Shaping a minibinder for an SseB N-terminal domain

A tryptophan on one of the target's helices stands out at this site, touched by both a loop and a helix of the binder. The target is an SseB protein N-terminal domain-containing protein from Geobacteraceae, and the binder is a 63-residue miniprotein with an opening loop and two helices. All structures and binding changes described here are a computational model's predictions, not observations.

Target sequence: MTKLDEALVELRQNMDDPKCQSKYYDLFLNASFFVPTWEEEQDPTQEVAPEGENRVAPLILEYEGNDYLLLFDTLERLNGWAKKEVTYVEVPGHVLAATSADPLHWALNVETEFAKPFIPAEIAWLKEVVEQCEKQATGKGA

Starting binder: SSPNYRVSENEELIKSRSEILKEIGGGEEYIKLAQKVDKGLREAYEKLKAKLAELSSEELSAQ

Here is the predicted structure of the unmutated complex.
Amino acid sequence: MTKLDEALVELRQNMDDPKCQSKYYDLFLNASFFVPTWEEEQDPTQEVAPEGENRVAPLILEYEGNDYLLLFDTLERLNGWAKKEVTYVEVPGHVLAATSADPLHWALNVETEFAKPFIPAEIAWLKEVVEQCEKQATGKGA
Amino acid sequence: SSPNYRVSENEELIKSRSEILKEIGGGEEYIKLAQKVDKGLREAYEKLKAKLAELSSEELSAQ
Repeated sequence: MTKLDEALVELRQNMDDPKCQSKYYDLFLNASFFVPTWEEEQDPTQEVAPEGENRVAPLILEYEGNDYLLLFDTLERLNGWAKKEVTYVEVPGHVLAATSADPLHWALNVETEFAKPFIPAEIAWLKEVVEQCEKQATGKGA
Repeated sequence: SSPNYRVSENEELIKSRSEILKEIGGGEEYIKLAQKVDKGLREAYEKLKAKLAELSSEELSAQ
């Protein structure tokens, strides 16, 4: 059980508590996540290696008209879900938030006790947090 | 290497967060949603793998 899992359990039981809220999202933003990718580097149809355009796309899956980016806080969880080793990138939570496009959901740690879907409003709010932190760190010009 | 990111240091953002968390709902509904999403994404992944296998076959037989 990771620290992020412990904070999730507390958040689920104390959804109105600002400290539980902050604790969870602080941990998320400063953690790294394994994001499974599909394959432009593994295109099995190439007789000749692709030119320099090596595209790695994050795995995004649709459920009920919503697109979900999959992320896992451990490689064991990613490989457990995929049932095999798959390609991935490791991305900090704050980078995920800063680069996310509306209307994307996230699905963290799917098929574990600690699975957490993120809704677009939640992700947009995290993006605002990251932007404010970046502004403070750089002394912000505009 | 980015600096540490802290929600707890952004008082205005802390205020706006509670409206989002109310939309998410309580812990039991959240767990049920996670379970539904898990099942749906498993199904979607199996469809994607089948489609990728199909596309590889089409590329072998295409022009």

Each trial alters the current lead, the best design so far, and its changes carry forward only if it becomes the new lead. Changes always refer to binder residues.

1. Problem: How does p.Ser2Ala + p.Ile20Lys + p.Val37Thr affect the bound state? Solution: Its predicted stability is about the same, so the starting design stays. In helix 1, Ile20 rests against target Ala121, Glu122 and Trp125, whereas lysine forms a salt bridge with target Glu128. In helix 2, Thr37 keeps target Tyr68 but loses Tyr63, and loop position 2 has no lasting contact either way. The new charge pair may offset the lost packing.

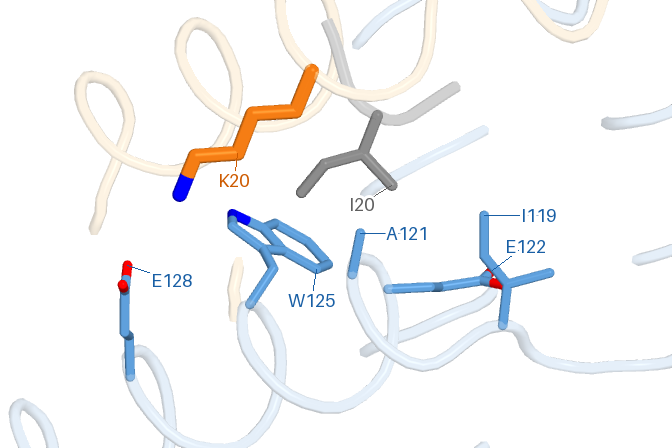
Change p.Ile20Lys, with the old side chain gray, the new one orange, and target residues including Trp125 and Glu128 blue. Only one of the repeated predictions is pictured each time, with dashes for its possible hydrogen bonds; the text follows the consensus of the predictions, so the two can differ.

2. Problem: Is p.Ile24Tyr a gain or a loss for binding? Solution: A predicted gain, and it becomes the current lead. Ile24, in helix 1, touches only target Ile119. Tyrosine also reaches target Met15 and Glu122, and hydrogen-bonds to Glu122 and the backbone of Pro117 and Ile119. A ring tipped with a hydroxyl seems well suited to this patch, which offers both nonpolar surface and polar partners.

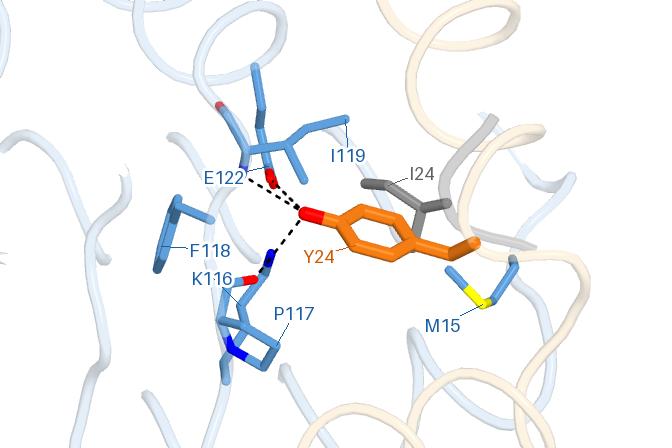
Change p.Ile24Tyr with target Met15, Pro117, Ile119 and Glu122.

3. Problem: What does p.Asn10Ser + p.Asp38His do to binding? Solution: It greatly impairs predicted binding and is dropped. In helix 2, His38 keeps the aspartate's hydrogen bond to the backbone of target Glu111 but loses contact with Val110. Loop position 10 gives up a glancing touch on target Gln132, and binder Tyr30 loses its bond to the backbone of target Pro117. These small shifts do not readily explain so large a fall.

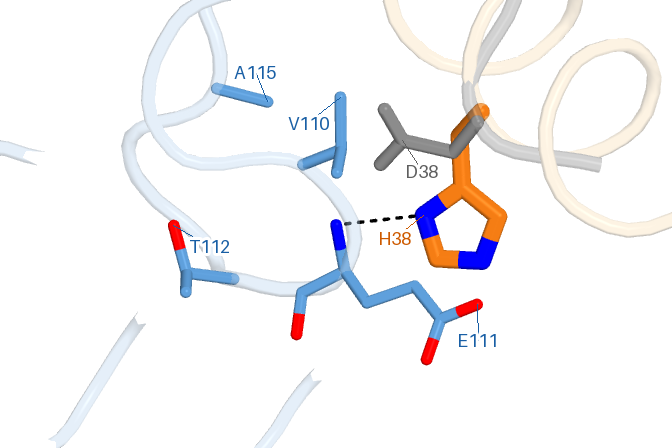
Change p.Asp38His beside target Val110 and Glu111.

4. Problem: Does p.Leu13Phe + p.Ser16Ile + p.Gly27Ala give better affinity than the current lead has? Solution: No, predicted affinity is poorer. In helix 1, Phe13 trades packing against target Trp125 for Gln132, while Ile16 settles against that tryptophan. Ala27, in helix 2, meets target Arg12. Nearby, binder Tyr24 loses target Met15, and binder Tyr30 shifts its hydrogen bonding from target Lys116 and Pro117 to Ala115. No single change can be blamed.

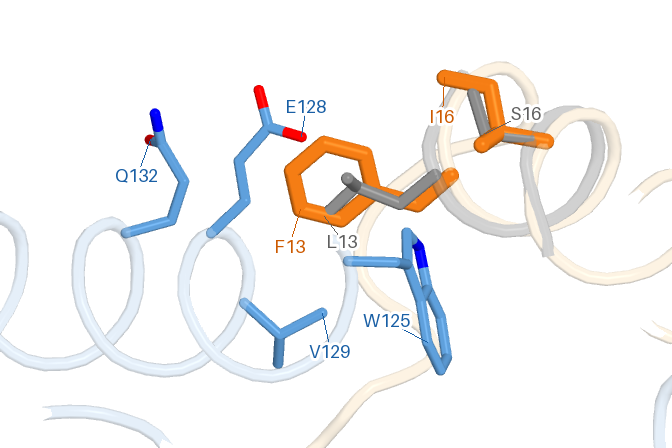
Changes p.Leu13Phe + p.Ser16Ile with target Trp125, Glu128, Val129 and Gln132.

5. Problem: Does p.Tyr5Ser + p.Ala34Trp make the association less stable? Solution: Yes, far less stable in the prediction, and the binder can no longer be placed reliably. In the current lead, loop residue Tyr5 lies among target Leu29, His94, Val130, Cys133 and Glu134, while Ala34 in helix 2 fits against target Ala115 and Pro117. Serine probably leaves a hollow and tryptophan probably crowds a tight spot, and either might suffice.

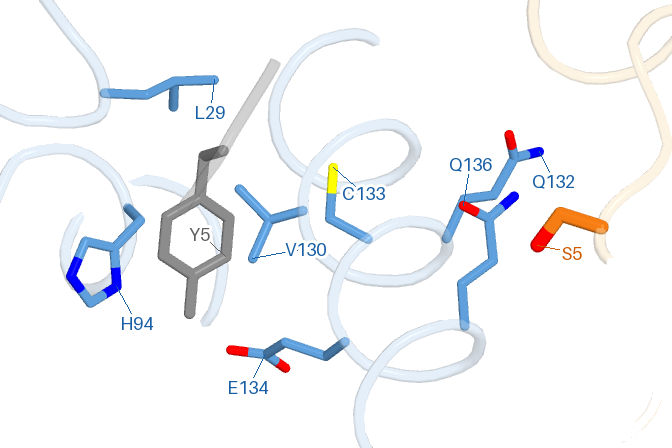
Change p.Tyr5Ser, laid onto the earlier design's pose, with target Leu29, His94, Val130 and Glu134.

6. Problem: How would you characterise the impact of p.Val37Ile + p.Glu59Arg on the bound state? Solution: Its modelled stability is essentially unaltered, so neither helix 2 change is kept. Ile37 retains target Tyr63 and Tyr68 and picks up Pro117, which binder Ala34 loses. Position 59, previously free of the target, forms a salt bridge with its Glu41. An exposed charge pair may add little because water competes for both partners.

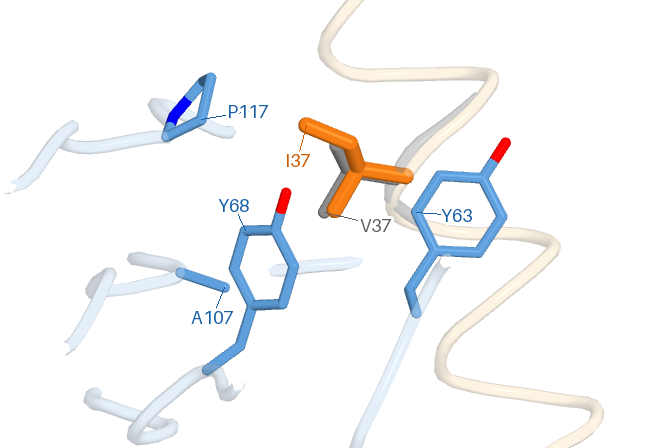
Change p.Val37Ile among target Tyr63, Tyr68, Ala107 and Pro117.

7. Problem: Is the p.Leu21Glu variant a gain or a loss? Solution: A loss for predicted binding. Leu21, in helix 1, leans on target Gln21 and Tyr25, but glutamate touches target Met15 instead. Binder Arg17 also loses its hydrogen bonds to target Pro18, Gln21 and Ser22. A likely cost is placing a charge, with no partner to balance it, where a nonpolar side chain fits.

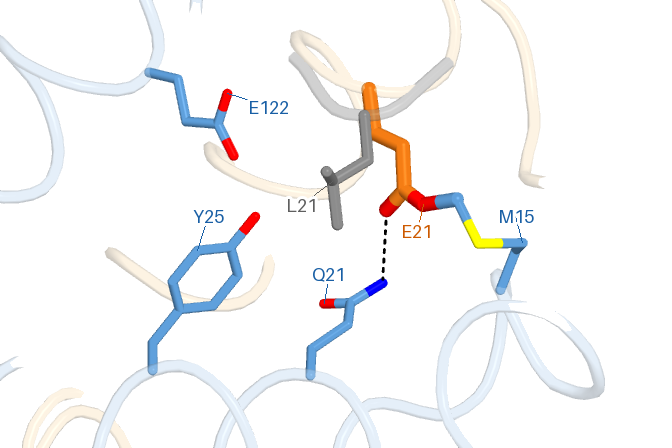
Change p.Leu21Glu near target Met15, Gln21 and Tyr25.

8. Problem: What does p.Ser8Ile + p.Arg17Val do to binding? Solution: It leaves predicted binding about unchanged, and the current lead stays. Loop position 8 only grazes the target before and after. In helix 1, Val17 gives up arginine's hydrogen bonds but still touches target Gln21, Tyr25 and Trp125, while binder Leu21 gains target Met15. Those bonds seem to bring little net benefit.

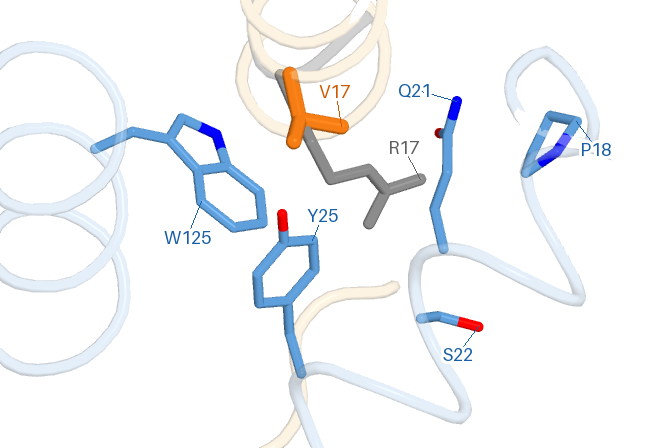
Change p.Arg17Val with target Gln21, Ser22, Tyr25 and Trp125.

9. Problem: Does p.Tyr24Met + p.Tyr45Met + p.Leu52Lys improve on the current lead's affinity? Solution: No, computed affinity is poorer. Met24 merely brushes the patch where tyrosine bonds to target Pro117, Ile119 and Glu122. In helix 2, Met45 holds target Leu61 and Trp81 but loses Leu59, and position 52 has no lasting contact in either form. Trial 2 makes the loss of Tyr24 a plausible cause, though it is not isolated here.

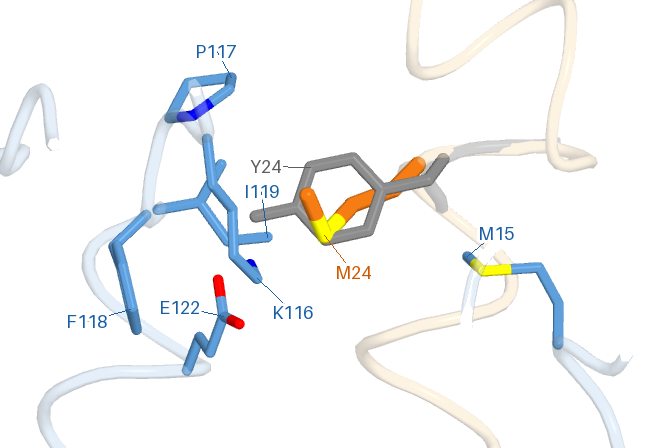
Change p.Tyr24Met beside target Pro117, Ile119 and Glu122.

10. Problem: Does p.Arg17Asn make the association less stable? Solution: No, predicted stability is about the same, and the change is not kept. Asparagine retains a hydrogen bond to target Gln21 and contact with Trp125, but lets go of Pro18, Ser22 and Tyr25. Made alone, this change is firmer evidence that arginine's length and charge are dispensable here.

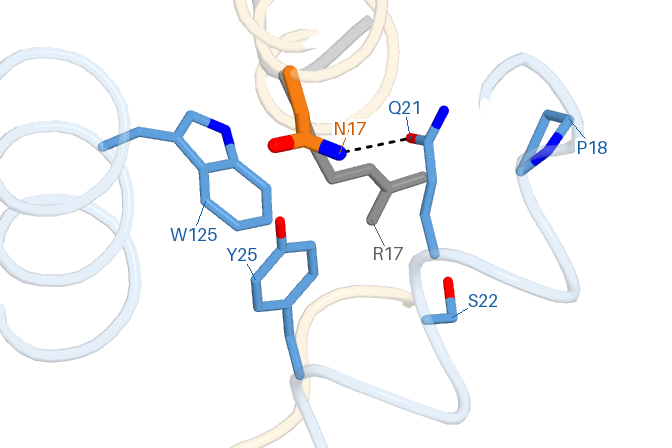
Change p.Arg17Asn with target Pro18, Gln21, Ser22 and Trp125.

11. Problem: What is the impact of p.Pro3Ala + p.Ala34Leu on the bound state? Solution: The modelled bound state is destabilised. Loop position 3 skims target Asn30 either way. Leu34 meets the same target residues as alanine, Ala115 and Pro117, but neighbouring binder Tyr30 loses its hold on target Lys116 and its bond to Pro117. Extra bulk at position 34 may push the surfaces apart, which would also fit trial 5.

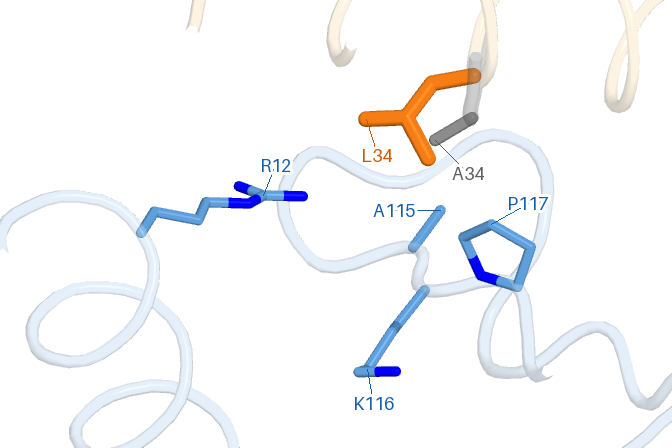
Change p.Ala34Leu near target Ala115, Lys116 and Pro117.

12. Problem: Would you call p.Arg17Ala + p.Tyr30Leu + p.Leu48Phe a gain or a loss? Solution: A large predicted gain, and all three changes enter the current lead. In helix 2, Leu48 hardly reaches the target, whereas phenylalanine lies against its Trp38, Leu59 and Leu61. Leu30, in the same helix, sheds tyrosine's hydrogen bonds, keeps touching target Lys116 and Pro117, and swaps Arg12 for Met15. Ala17 retains only target Trp125. Better nonpolar packing and alanine's preference for helices may both help, but the credit cannot be divided.

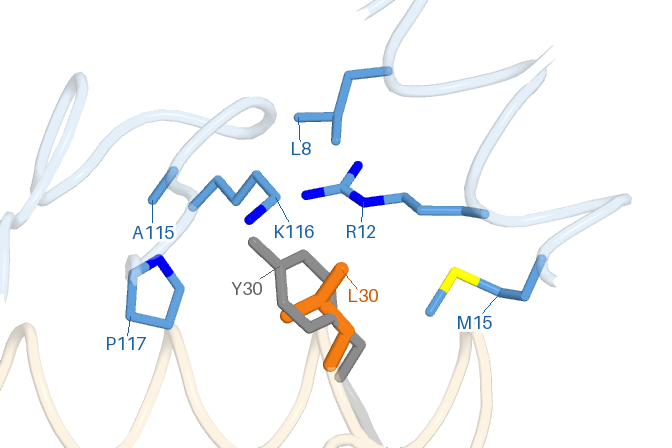
Change p.Tyr30Leu among target Arg12, Met15, Lys116 and Pro117.

13. Problem: What does p.Tyr5Lys + p.Ser16Leu + p.Lys36Glu do to binding? Solution: It severely impairs predicted binding, leaving no trustworthy arrangement of the complex. Binder Ser16 and Lys36, the latter in helix 2, have only marginal contacts beforehand, while Tyr5 nestles against target His94, Val130 and Cys133 and hydrogen-bonds to Glu134. Trial 5 also removes this tyrosine and ends similarly, suggesting an anchor, although neither trial changes it alone.

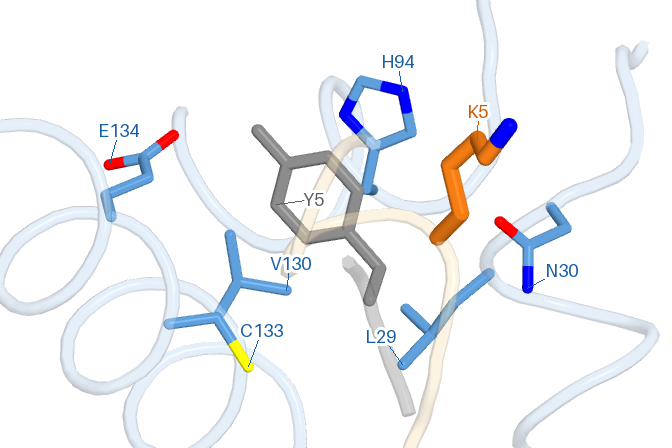
Change p.Tyr5Lys with target His94, Val130, Cys133 and Glu134.

14. Problem: Does p.Ile31Lys give better affinity than the current lead has? Solution: No, predicted affinity is about equal, so isoleucine stays. Both side chains reach from helix 2 to target Arg12, and lysine brings a like charge close to it. These long, flexible side chains may keep their charges in water, softening the repulsion.

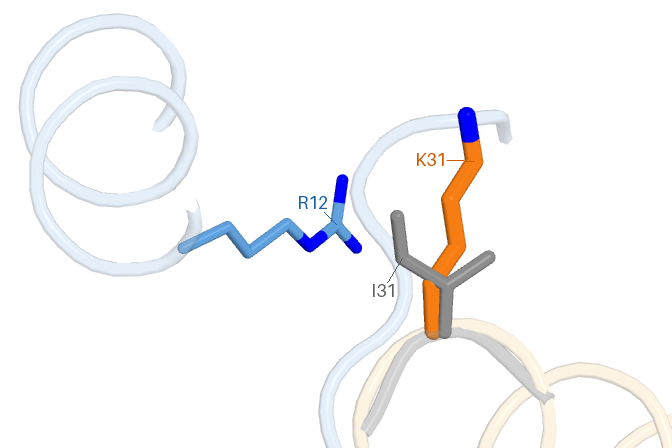
Change p.Ile31Lys beside target Arg12.

15. Problem: Does p.Ala17Gly + p.Leu41Phe + p.Glu59Ile make the association less stable? Solution: Yes, it is predicted to be much less stable. In helix 2, Leu41 touches target Leu61 and Tyr68, and phenylalanine adds Tyr63, Leu70, Ala107 and Val110, yet binder Tyr45 loses target Leu61. Gly17 scarcely reaches target Trp125, and position 59 stays unengaged. The ring may overfill its space, or glycine may loosen helix 1. More contacts need not mean a better fit.

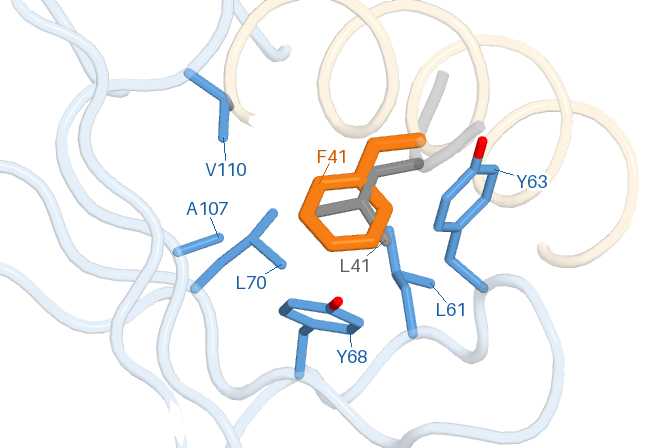
Change p.Leu41Phe among target Leu61, Tyr63, Tyr68 and Leu70.

16. Problem: How does p.Ser57Ala affect the bound state? Solution: Its computed stability is practically unaltered, and serine stays. This helix 2 position makes no persistent contact with the target as either residue, which probably explains the indifference.

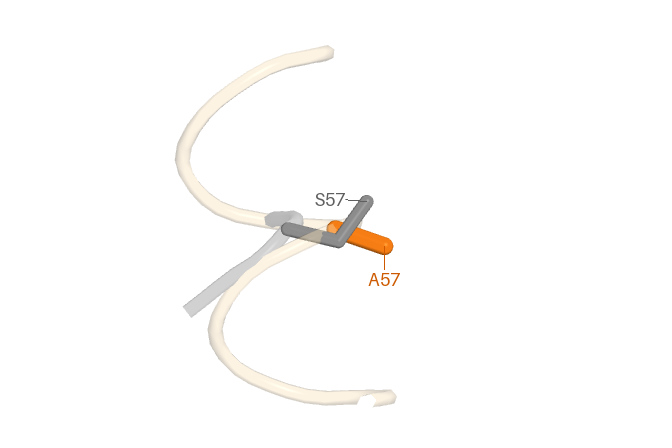
Change p.Ser57Ala, with no target residue near enough to draw.

17. Problem: Is p.Leu13Phe + p.Ser16Gln a gain or a loss for binding? Solution: A predicted gain, and both changes join the current lead. Ser16 only grazes target Trp125, but glutamine rests against it and forms a hydrogen bond. Phe13 keeps target Val129 and Gln132 while losing Glu128 and a backbone bond to Trp125. Phe13 also appears in the poorer variant of trial 4, so Gln16 may make the difference, but the leads and companion changes differ too.

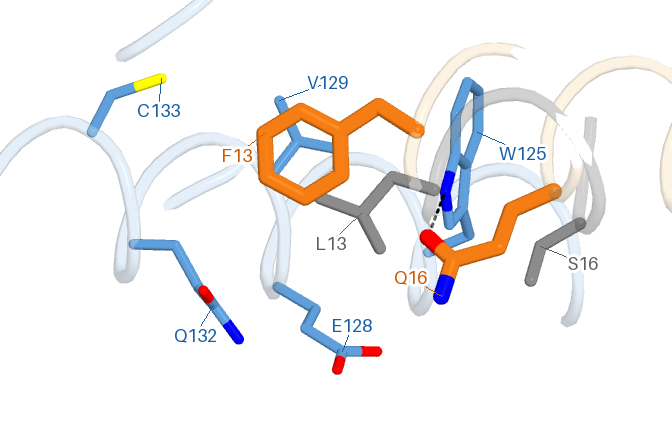
Changes p.Leu13Phe + p.Ser16Gln with target Trp125, Val129 and Gln132.

18. Problem: What does p.Phe13Val + p.Leu30Phe do to binding? Solution: It impairs predicted binding and is dropped. Val13 touches target Trp125 instead of Val129 and Gln132. Phe30 keeps target Lys116 and Pro117 but exchanges Met15 for Leu8 and Arg12. Binder Ala17 and Leu21 both lose target Tyr25, hinting that helix 1 sits less snugly, though either change could be responsible.

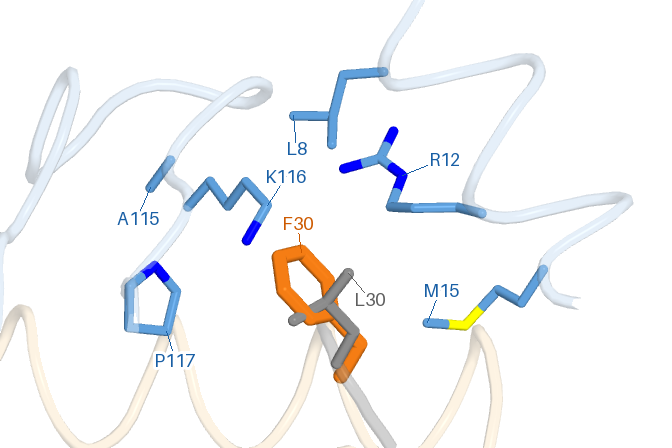
Change p.Leu30Phe near target Leu8, Arg12, Met15 and Pro117.

The best design overall comes from trial 17 and is predicted to bind far better than the start. It carries p.Leu13Phe + p.Ser16Gln + p.Arg17Ala + p.Ile24Tyr + p.Tyr30Leu + p.Leu48Phe, and its interface is modelled with confidence.

Final binder: SSPNYRVSENEEFIKQASEILKEYGGGEELIKLAQKVDKGLREAYEKFKAKLAELSSEELSAQ

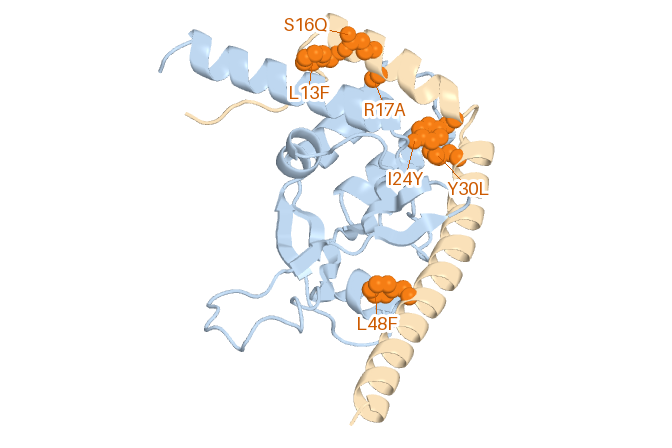
The whole final complex, with the target pale blue, the binder pale orange and side chains that differ from the start as orange spheres.

The predictions favor aromatic binder residues spread along the interface: Tyr5 against target His94 and Glu134, Tyr24 bonding to target Pro117, Ile119 and Glu122, and Tyr45 and Phe48 over target Leu59 and Leu61. Only Tyr24 shows its benefit as a lone change. Around target Trp125 and Val129, they favor the binder combination of Phe13, Gln16 and Ala17. They also favor leucines at binder positions 21, 30 and 41, a small residue at 34, and keeping Asp38. Binder positions 31 and 57 tolerate the changes tried, and position 17 does not need arginine.

The clearest thing to avoid in the binder is a negative charge at position 21. Replacing Tyr5 or Tyr24, enlarging position 34 or 41, and placing glycine at 17 or histidine at 38 all accompany poorer predicted binding, though always alongside other changes.